# Fitting an antibody to a DUF5655 domain

An arginine stands out on one helix of this site, its long, positively charged side chain set among small alanines, glycines and a serine. The other side of the site is rich in glutamate and aspartate. The target is a DUF5655 domain-containing protein from Actinomycetes, possibly just one domain of it, and the binder is an antibody Fv.

Target sequence: MAQQRPASAESTPEQVFSNSPERLRIYEAVGRALSGAVPATVHTTISQVAFRNRRGFAYVWNPRRHLKTDVPAVLSIVLPRRLESSRFKEIVHPSPGVWMHHLELRTVEDIDDEVAGWLEEAFAAAG

Starting design: VH: QVQLVQSGGGLVKPGGSLRLSCAASGFTFSGYTMSWIRQAPGKGLEWVSDIRWGDGSTEYADFVKGRLTISRDNVKNSMYLHMNSLRVEDTAVYYCARRVYTFEVWGQGTLVTVSA VL: EIVMTQSPGTLSLSPGETATLSCRASQMVSPNLIAWYQQRRGQAPRLLIYGASKRLTDTPDRFRGSGSGTDFILTISRLEPEDFAVYYCQYHDRVRYTFGQGTKLEIK

Predicted structure:
């Protein structure tokens, strides 16, 4: 588990998710699904929380900071292949061998074993 | 709204059989691995069995020895524990639980008493 | 096969005090495979801490988990009446689950 020491101007997950308990519970559930299976490190920026192996492989962000939406959070999963699932709002292919899958998260219950499996695969591929 | 509601316990003689049920609501049942955990009176928690999402593969604690069988019905959003050849030491409260590596949602527990 | 051993078996304290509960694994284990549960009398258990040290959003900050290797600790500061319960540590290897035998925290 990564040790975290916030810099003076660096963001925290609380700031990314606007101190919303609803959004923070969803963000935390992604962390539980990851930390129960794989030792990812965490890097928080102004706009998102990144989970990293050697490279970043999963990102949780607050769509309300960028869009007028009621979706509390989005999980973006990076894989070298396109996943076949209707659960993704959007799948983008920004470069060869990089597929970014955007999953809207409305409740803690959206982070199930299927999602945990995708995160495990993404962690391994980011190594 | 997330809920696990259990039923099917009771008193049975050694060698007898029971089926425990766990009905889920408030989440997509088929996406989760489900578990049974038991607790003998005055004793600690003991993992019994899992049934995985997806292919429905199962795992059992060594003490089960084929006597207890877990199953699921994703159409009915339900999980079952089929208990056969029951022994006095199987007397316990049986909990169903939902998990993603940790047991995050628990049913209320169902008492099984095995007594001559 | 890994065994999780908790100590002490019973801990008698007063509200306001600090409880220290130990959990020892029979082999070295990764902290991310360790969780702590609280069970109040007559209730189902509930998850408090995962990854050895991470609290759920609803877990009060007076609950602190720590440890690595074989030794894991749950510390409960400023004990409240509702904290007097049984606490279980739990390990998993992705396939099987093992609970410690529990520590009962009782009011002195």

Every structure and every effect on binding here is a computational judgement of a modelled interface, with nothing measured. The prefixes H: and L: mark the antibody's heavy and light chains, each numbered sequentially, and residues without a prefix belong to the target. Each candidate is made from the working design, the best so far, and compared with it.

## The light-chain framework

Problem: Is L:Y50D a predicted upgrade?

Solution: No, a large downgrade. The framework residue L:Y50 rests against E28 and R32, and with aspartate there the complex has no reliable modelled pose. Aspartate might seem a natural partner for R32, but it gives up the broad ring and brings a negative charge near E28. Either could contribute to the loss, and the tyrosine stays.

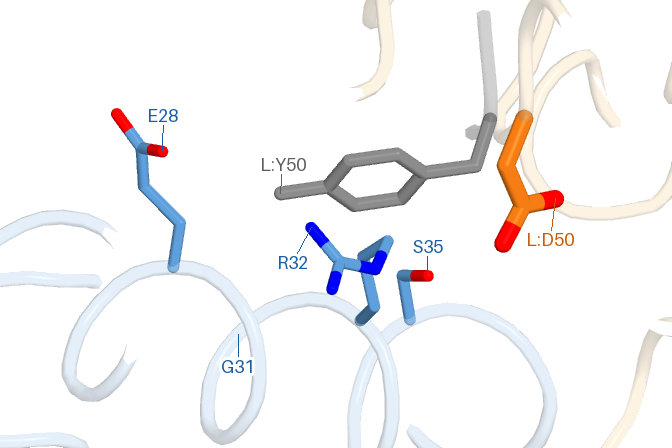
L:Y50D beside E28, G31, R32 and S35, with the old side chain in gray, the new one in orange and the target's residues in blue. The close-ups each come from a single predicted structure, whose polar contacts are dashed; only those that persist from model to model count as bonds in the text.

## The heavy-chain loops

Problem: What does H:G31Y do to the predicted affinity for the target?

Solution: Nothing meaningful. H:G31, in CDR-H1, makes a backbone-to-backbone hydrogen bond with D113. Tyrosine keeps that bond and adds contact with R87 and D112. There is evidently room for a large side chain, but filling it brings no clear gain, so the working design keeps glycine.

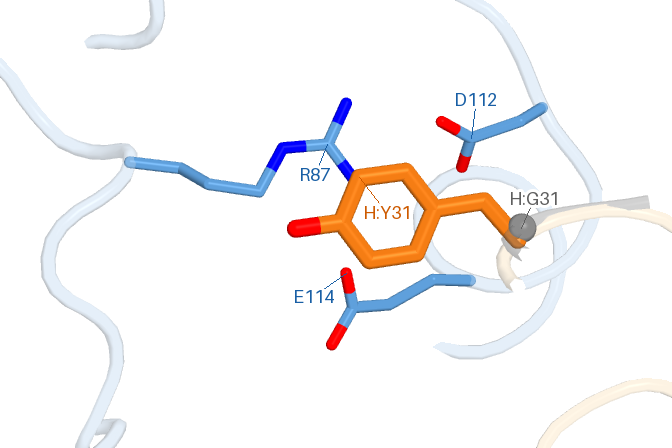
H:G31Y with the target's R87, D112 and E114.

Problem: Would the H:Y101R variant be expected to bind less well than the working design?

Solution: Yes, less well. In CDR-H3, H:Y101 lies over G36 and A37, small residues that let a ring come close to the helix. Arginine instead touches A33, hydrogen bonds to the backbones of A33 and A116, and forms a salt bridge with E120.

L:L33 gains contact with G36, but the backbone hydrogen bonds from H:Y32 to I111 and from L:H92 to G36 disappear. The new polar contacts apparently fail to repay what is lost, and the mutation is dropped.

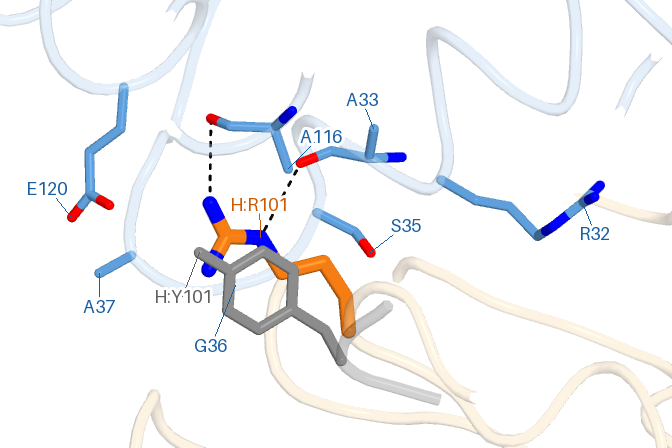
H:Y101R among the target's A33, G36, A37, A116 and E120.

Problem: Is H:R98K an upgrade in the predictions?

Solution: No, more of a sidegrade. H:R98 forms a salt bridge from CDR-H3 to E109, whereas the shorter lysine only grazes that glutamate. Keeping a positive charge nearby may be enough, or the bridge may simply contribute little. Arginine remains.

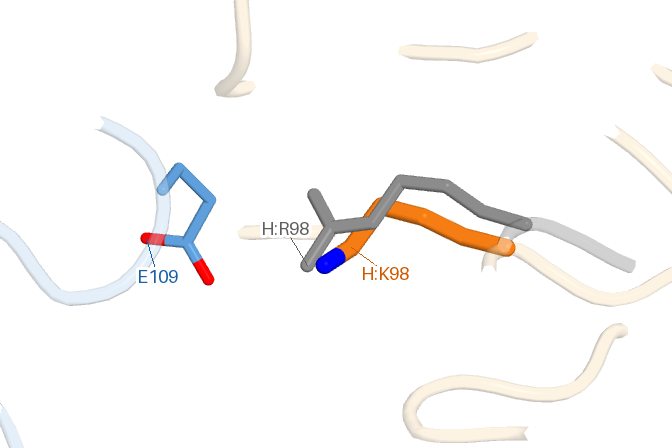
H:R98K next to the target's E109.

Problem: What does H:G31D do to the computed affinity?

Solution: It lowers it sharply. Glycine's backbone bond to D113 is part of a well-defined interface, but the aspartate variant cannot be placed on the target with confidence. Since the much larger tyrosine fits here, size is an unlikely cause. Repulsion from the acidic run of D112, D113 and E114 is more plausible, and glycine stays.

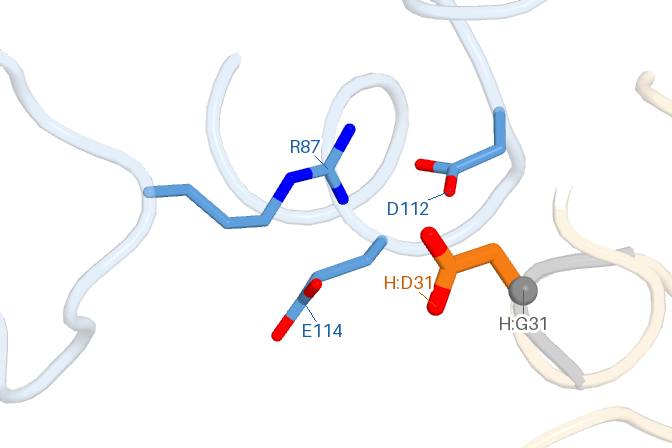
H:G31D, laid onto the earlier design's pose, with the target's R87, D112 and E114.

Problem: Would the H:Y32N variant be predicted to bind less well than the working design?

Solution: Yes, it would. H:Y32, in CDR-H1, leans on E109 and D112 and hydrogen bonds to the backbones of E109 and I111. Asparagine makes only glancing contact with D112.

H:R98 trades its salt bridge for simple contact with E109 and a bond to the I111 backbone, while L:H92 loses its bond to G36. A small polar side chain seems unable to fill the space the ring occupies, so the mutation is set aside.

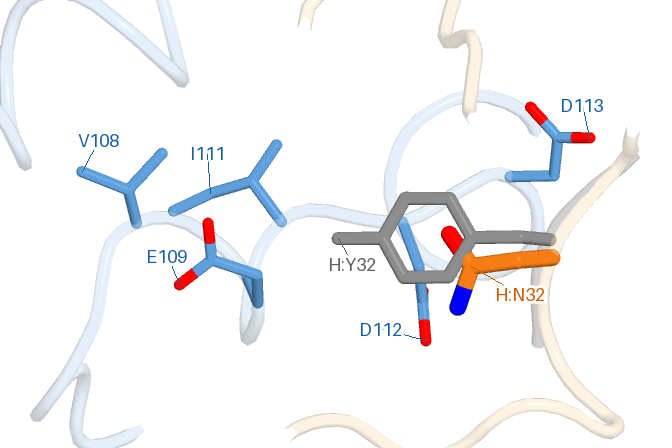
H:Y32N near the target's E109, I111, D112 and D113.

Problem: Does H:R99K come out as a predicted upgrade?

Solution: No, a downgrade. Arginine and lysine at this CDR-H3 position both just brush D113, so the contacts do not explain the result. The arginine may help support its own loop, and it is retained.

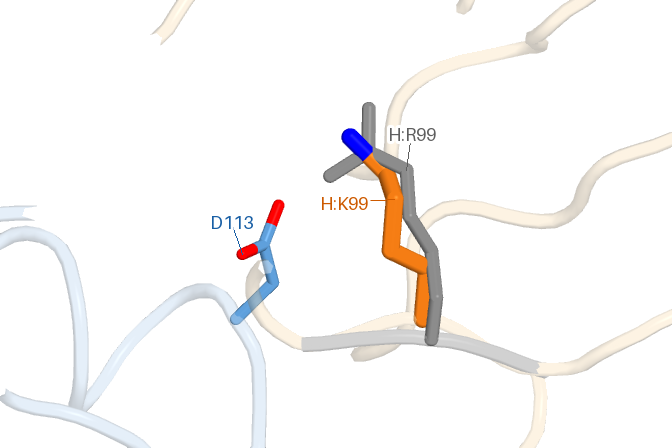
H:R99K with the target's D113.

## CDR-L1 and the end of the helix

Problem: How does L:L33R change the expected affinity?

Solution: It lowers it. L:L33 makes faint contact with G36, while arginine finds no lasting partner on the target, and the bond from L:H92 to the G36 backbone is lost. A long, charged side chain probably has little to gain on this uncharged patch and may disturb its neighbours. Leucine stays.

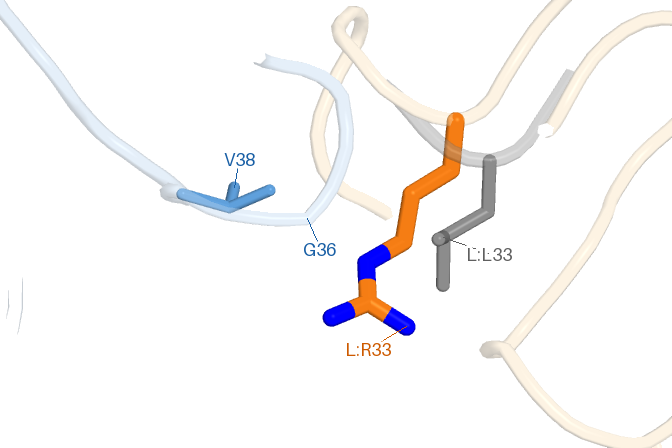
L:L33R near the target's G36 and V38.

Problem: Would the L:N32Q variant bind less well than the working design, going by the predictions?

Solution: No, about as well. L:N32 sits against S35 and hydrogen bonds to its backbone. Glutamine carries the same amide on a longer arm, bonding instead to the backbones of A37 and A40 and touching V38.

Nearby, H:Y101 exchanges contact with A37 for S35, L:L33 meets V38, and L:R94 meets G36, while L:H92 loses its bond to G36. The rearrangement looks like an even trade, so asparagine remains.

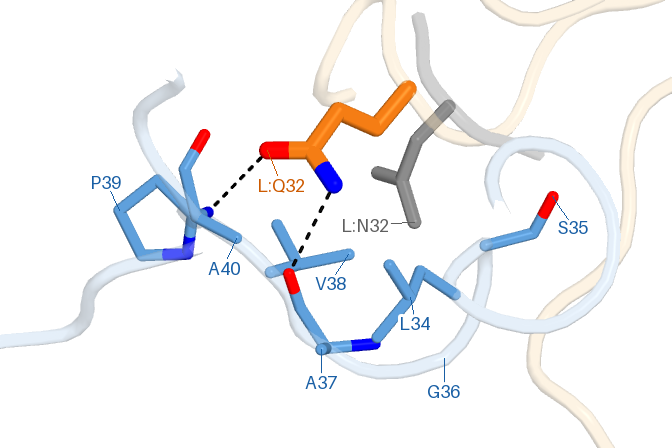
L:N32Q along the target's S35, A37, V38, P39 and A40.

## CDR-H3 and the edge of CDR-H1

Problem: Is H:Y101I predicted to be an upgrade?

Solution: No, a severe downgrade. Where tyrosine covers G36 and A37, isoleucine touches A33 and G36. L:L33 picks up contact with G36, but H:Y32 loses its bond to the I111 backbone.

Being hydrophobic is apparently not enough here. The short, branched isoleucine lacks the reach and polar tip of both tyrosine and arginine, which may be why it fares worse than either. Tyrosine is kept.

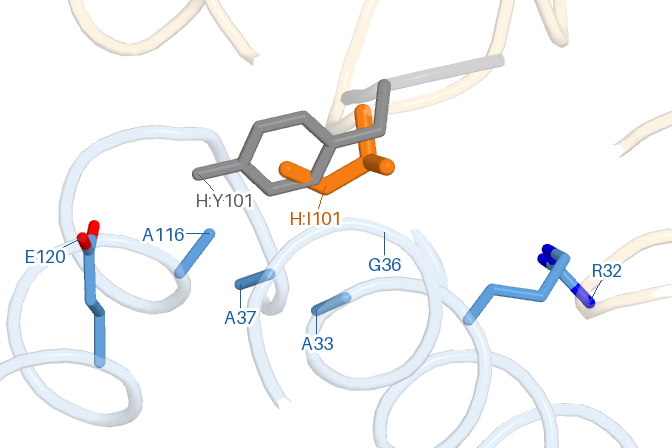
H:Y101I with the target's A33, G36, A37, A116 and E120.

Problem: What does H:G26A do to the modelled affinity?

Solution: Nothing meaningful; it holds steady. H:G26 lies at the edge of CDR-H1 and hardly meets E109, and alanine has no consistent contact with the target. The position seems too peripheral for an added methyl group to matter, and glycine stays.

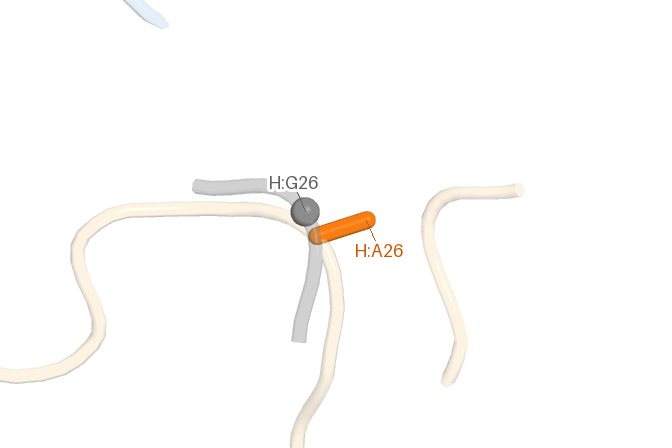
H:G26A, with no target residue close enough to be drawn.

Problem: Would the H:T102L variant be expected to bind less well than the working design?

Solution: No, it is predicted to bind better. H:T102, in CDR-H3, has no stable contact with the target, but leucine reaches R32. L:L56 also comes to rest against R32, while L:N32 no longer presses against S35.

Arginine has a hydrocarbon stem beneath its charged tip. The leucines probably offer it a nonpolar surface, complementing the salt bridge that H:E104 makes with the tip. H:T102L joins the working design.

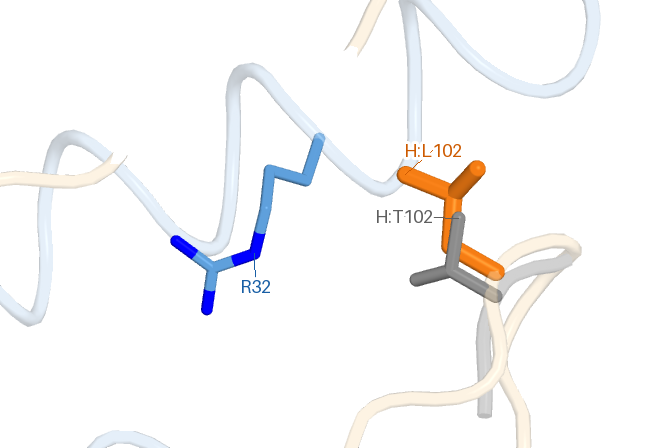
H:T102L beside the target's R32.

Problem: Is H:L102V a predicted upgrade on this new working design?

Solution: No, a downgrade. Leucine sits against R32, whereas valine scarcely reaches it, and H:E104 and L:L56 also lose their close packing with that arginine. New contacts from H:Y101 to A116 and from L:N32 to S35 do not make up the difference.

Valine is nonpolar but shaped much like threonine, which suggests that leucine's extra length is what counts. Leucine stays.

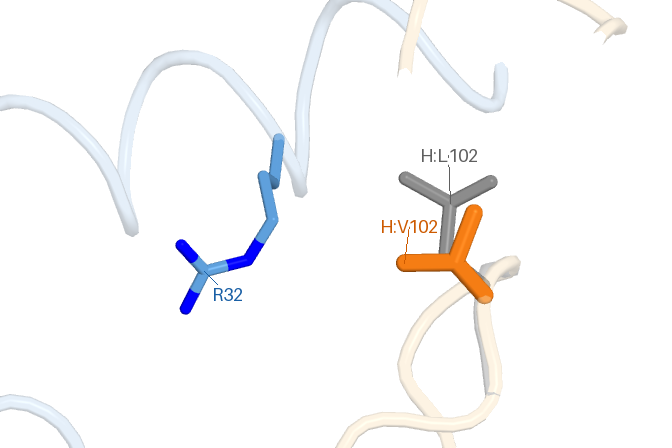
H:L102V beside the target's R32.

Problem: With H:L102 in place, what does H:Y101R do to the predicted affinity?

Solution: It leaves it about the same. In this working design, tyrosine covers G36 and A37 and also hydrogen bonds to E120. Arginine again bonds to the backbones of A33 and A116 and forms a salt bridge with E120, now touching both A33 and S35.

This time the neighbours gain contacts: L:N32 makes a backbone-to-backbone bond with G36, and L:H92 meets S35. That may be why a mutation that hurt the starting design is tolerated here. With no clear benefit, tyrosine remains.

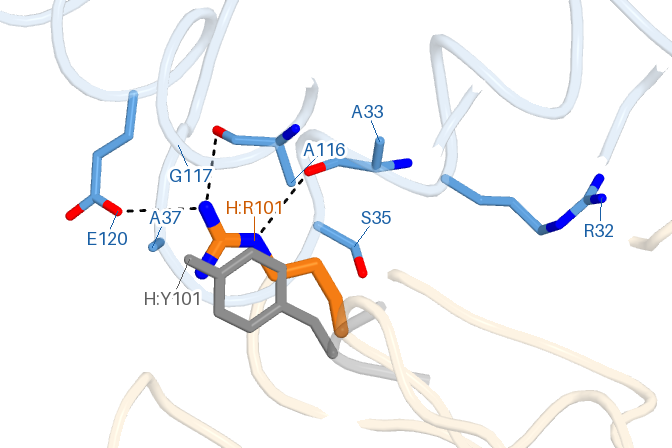
H:Y101R among the target's A33, S35, A37, A116 and E120.

## The CDR1 loops of both chains

Problem: Would the L:N32K variant be predicted to bind less well than the working design?

Solution: Yes, less well. L:N32 now touches P39 as well as bonding to the S35 backbone. Lysine keeps the P39 contact but loses the hydrogen bond. Asparagine and glutamine both find backbone partners here, so a neutral amide seems to suit this spot better than a flexible, charged chain. The mutation is dropped.

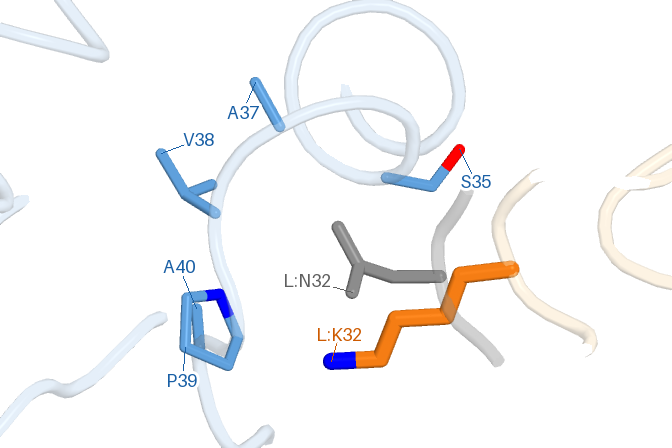
L:N32K near the target's S35, A37, V38, P39 and A40.

Problem: Is H:Y32F an upgrade in the predictions?

Solution: Yes, an upgrade. In the working design, H:Y32 touches D112 and hydrogen bonds to the E109 backbone. Phenylalanine lacks the hydroxyl and makes no such bond, but its ring lies against E109, I111 and D112.

Together with the asparagine result, this suggests that the ring's fit matters more than hydrogen bonding, and that removing the hydroxyl lets it settle better. H:Y32F is carried forward.

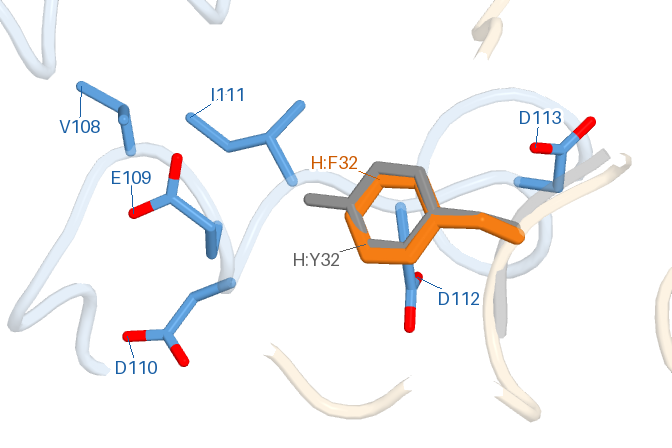
H:Y32F with the target's E109, I111, D112 and D113.

## The whole interface

The best design carries H:T102L and H:Y32F. It is predicted to bind far better than the starting design, with a confidently modelled interface.

Final design: VH: QVQLVQSGGGLVKPGGSLRLSCAASGFTFSGFTMSWIRQAPGKGLEWVSDIRWGDGSTEYADFVKGRLTISRDNVKNSMYLHMNSLRVEDTAVYYCARRVYLFEVWGQGTLVTVSA VL: EIVMTQSPGTLSLSPGETATLSCRASQMVSPNLIAWYQQRRGQAPRLLIYGASKRLTDTPDRFRGSGSGTDFILTISRLEPEDFAVYYCQYHDRVRYTFGQGTKLEIK

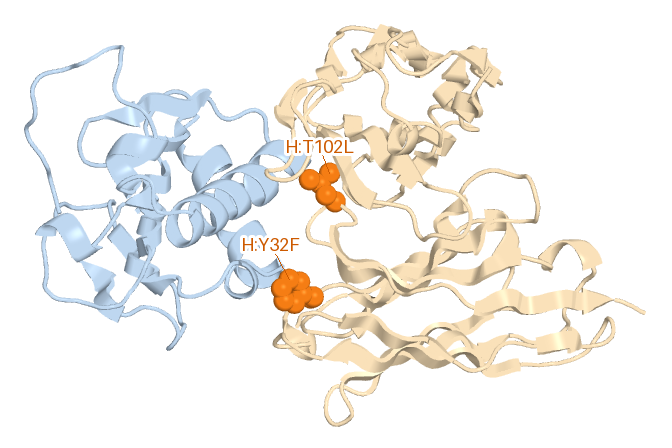
The final complex, with the target in pale blue, the binder in pale orange and the side chains that differ from the start as orange spheres.

Around R32, the predictions favor a nonpolar side chain with leucine's reach at H:102, alongside L:Y50, L:L56 and the salt bridge from H:E104. Against E109, I111 and D112, they favor an aromatic ring at H:32, with phenylalanine ahead of tyrosine. H:101 does well with tyrosine, which covers G36 and A37 and reaches E120, and arginine matches it only with H:L102 present. L:32 suits a neutral amide, and H:99 prefers arginine to lysine.

The modelled interface also uses H:G31, H:T33 and H:W53 at D113, and L:R94 at E120, though of these only H:G31 is varied. Tyrosine at H:31, lysine at H:98 and alanine at H:26 make little predicted difference.

The predictions weigh most heavily against aspartate at L:50 or H:31 and isoleucine at H:101. They also disfavor short side chains at H:32 and H:102, and positive charges at L:32 and L:33, where the target offers mostly backbone and uncharged surface.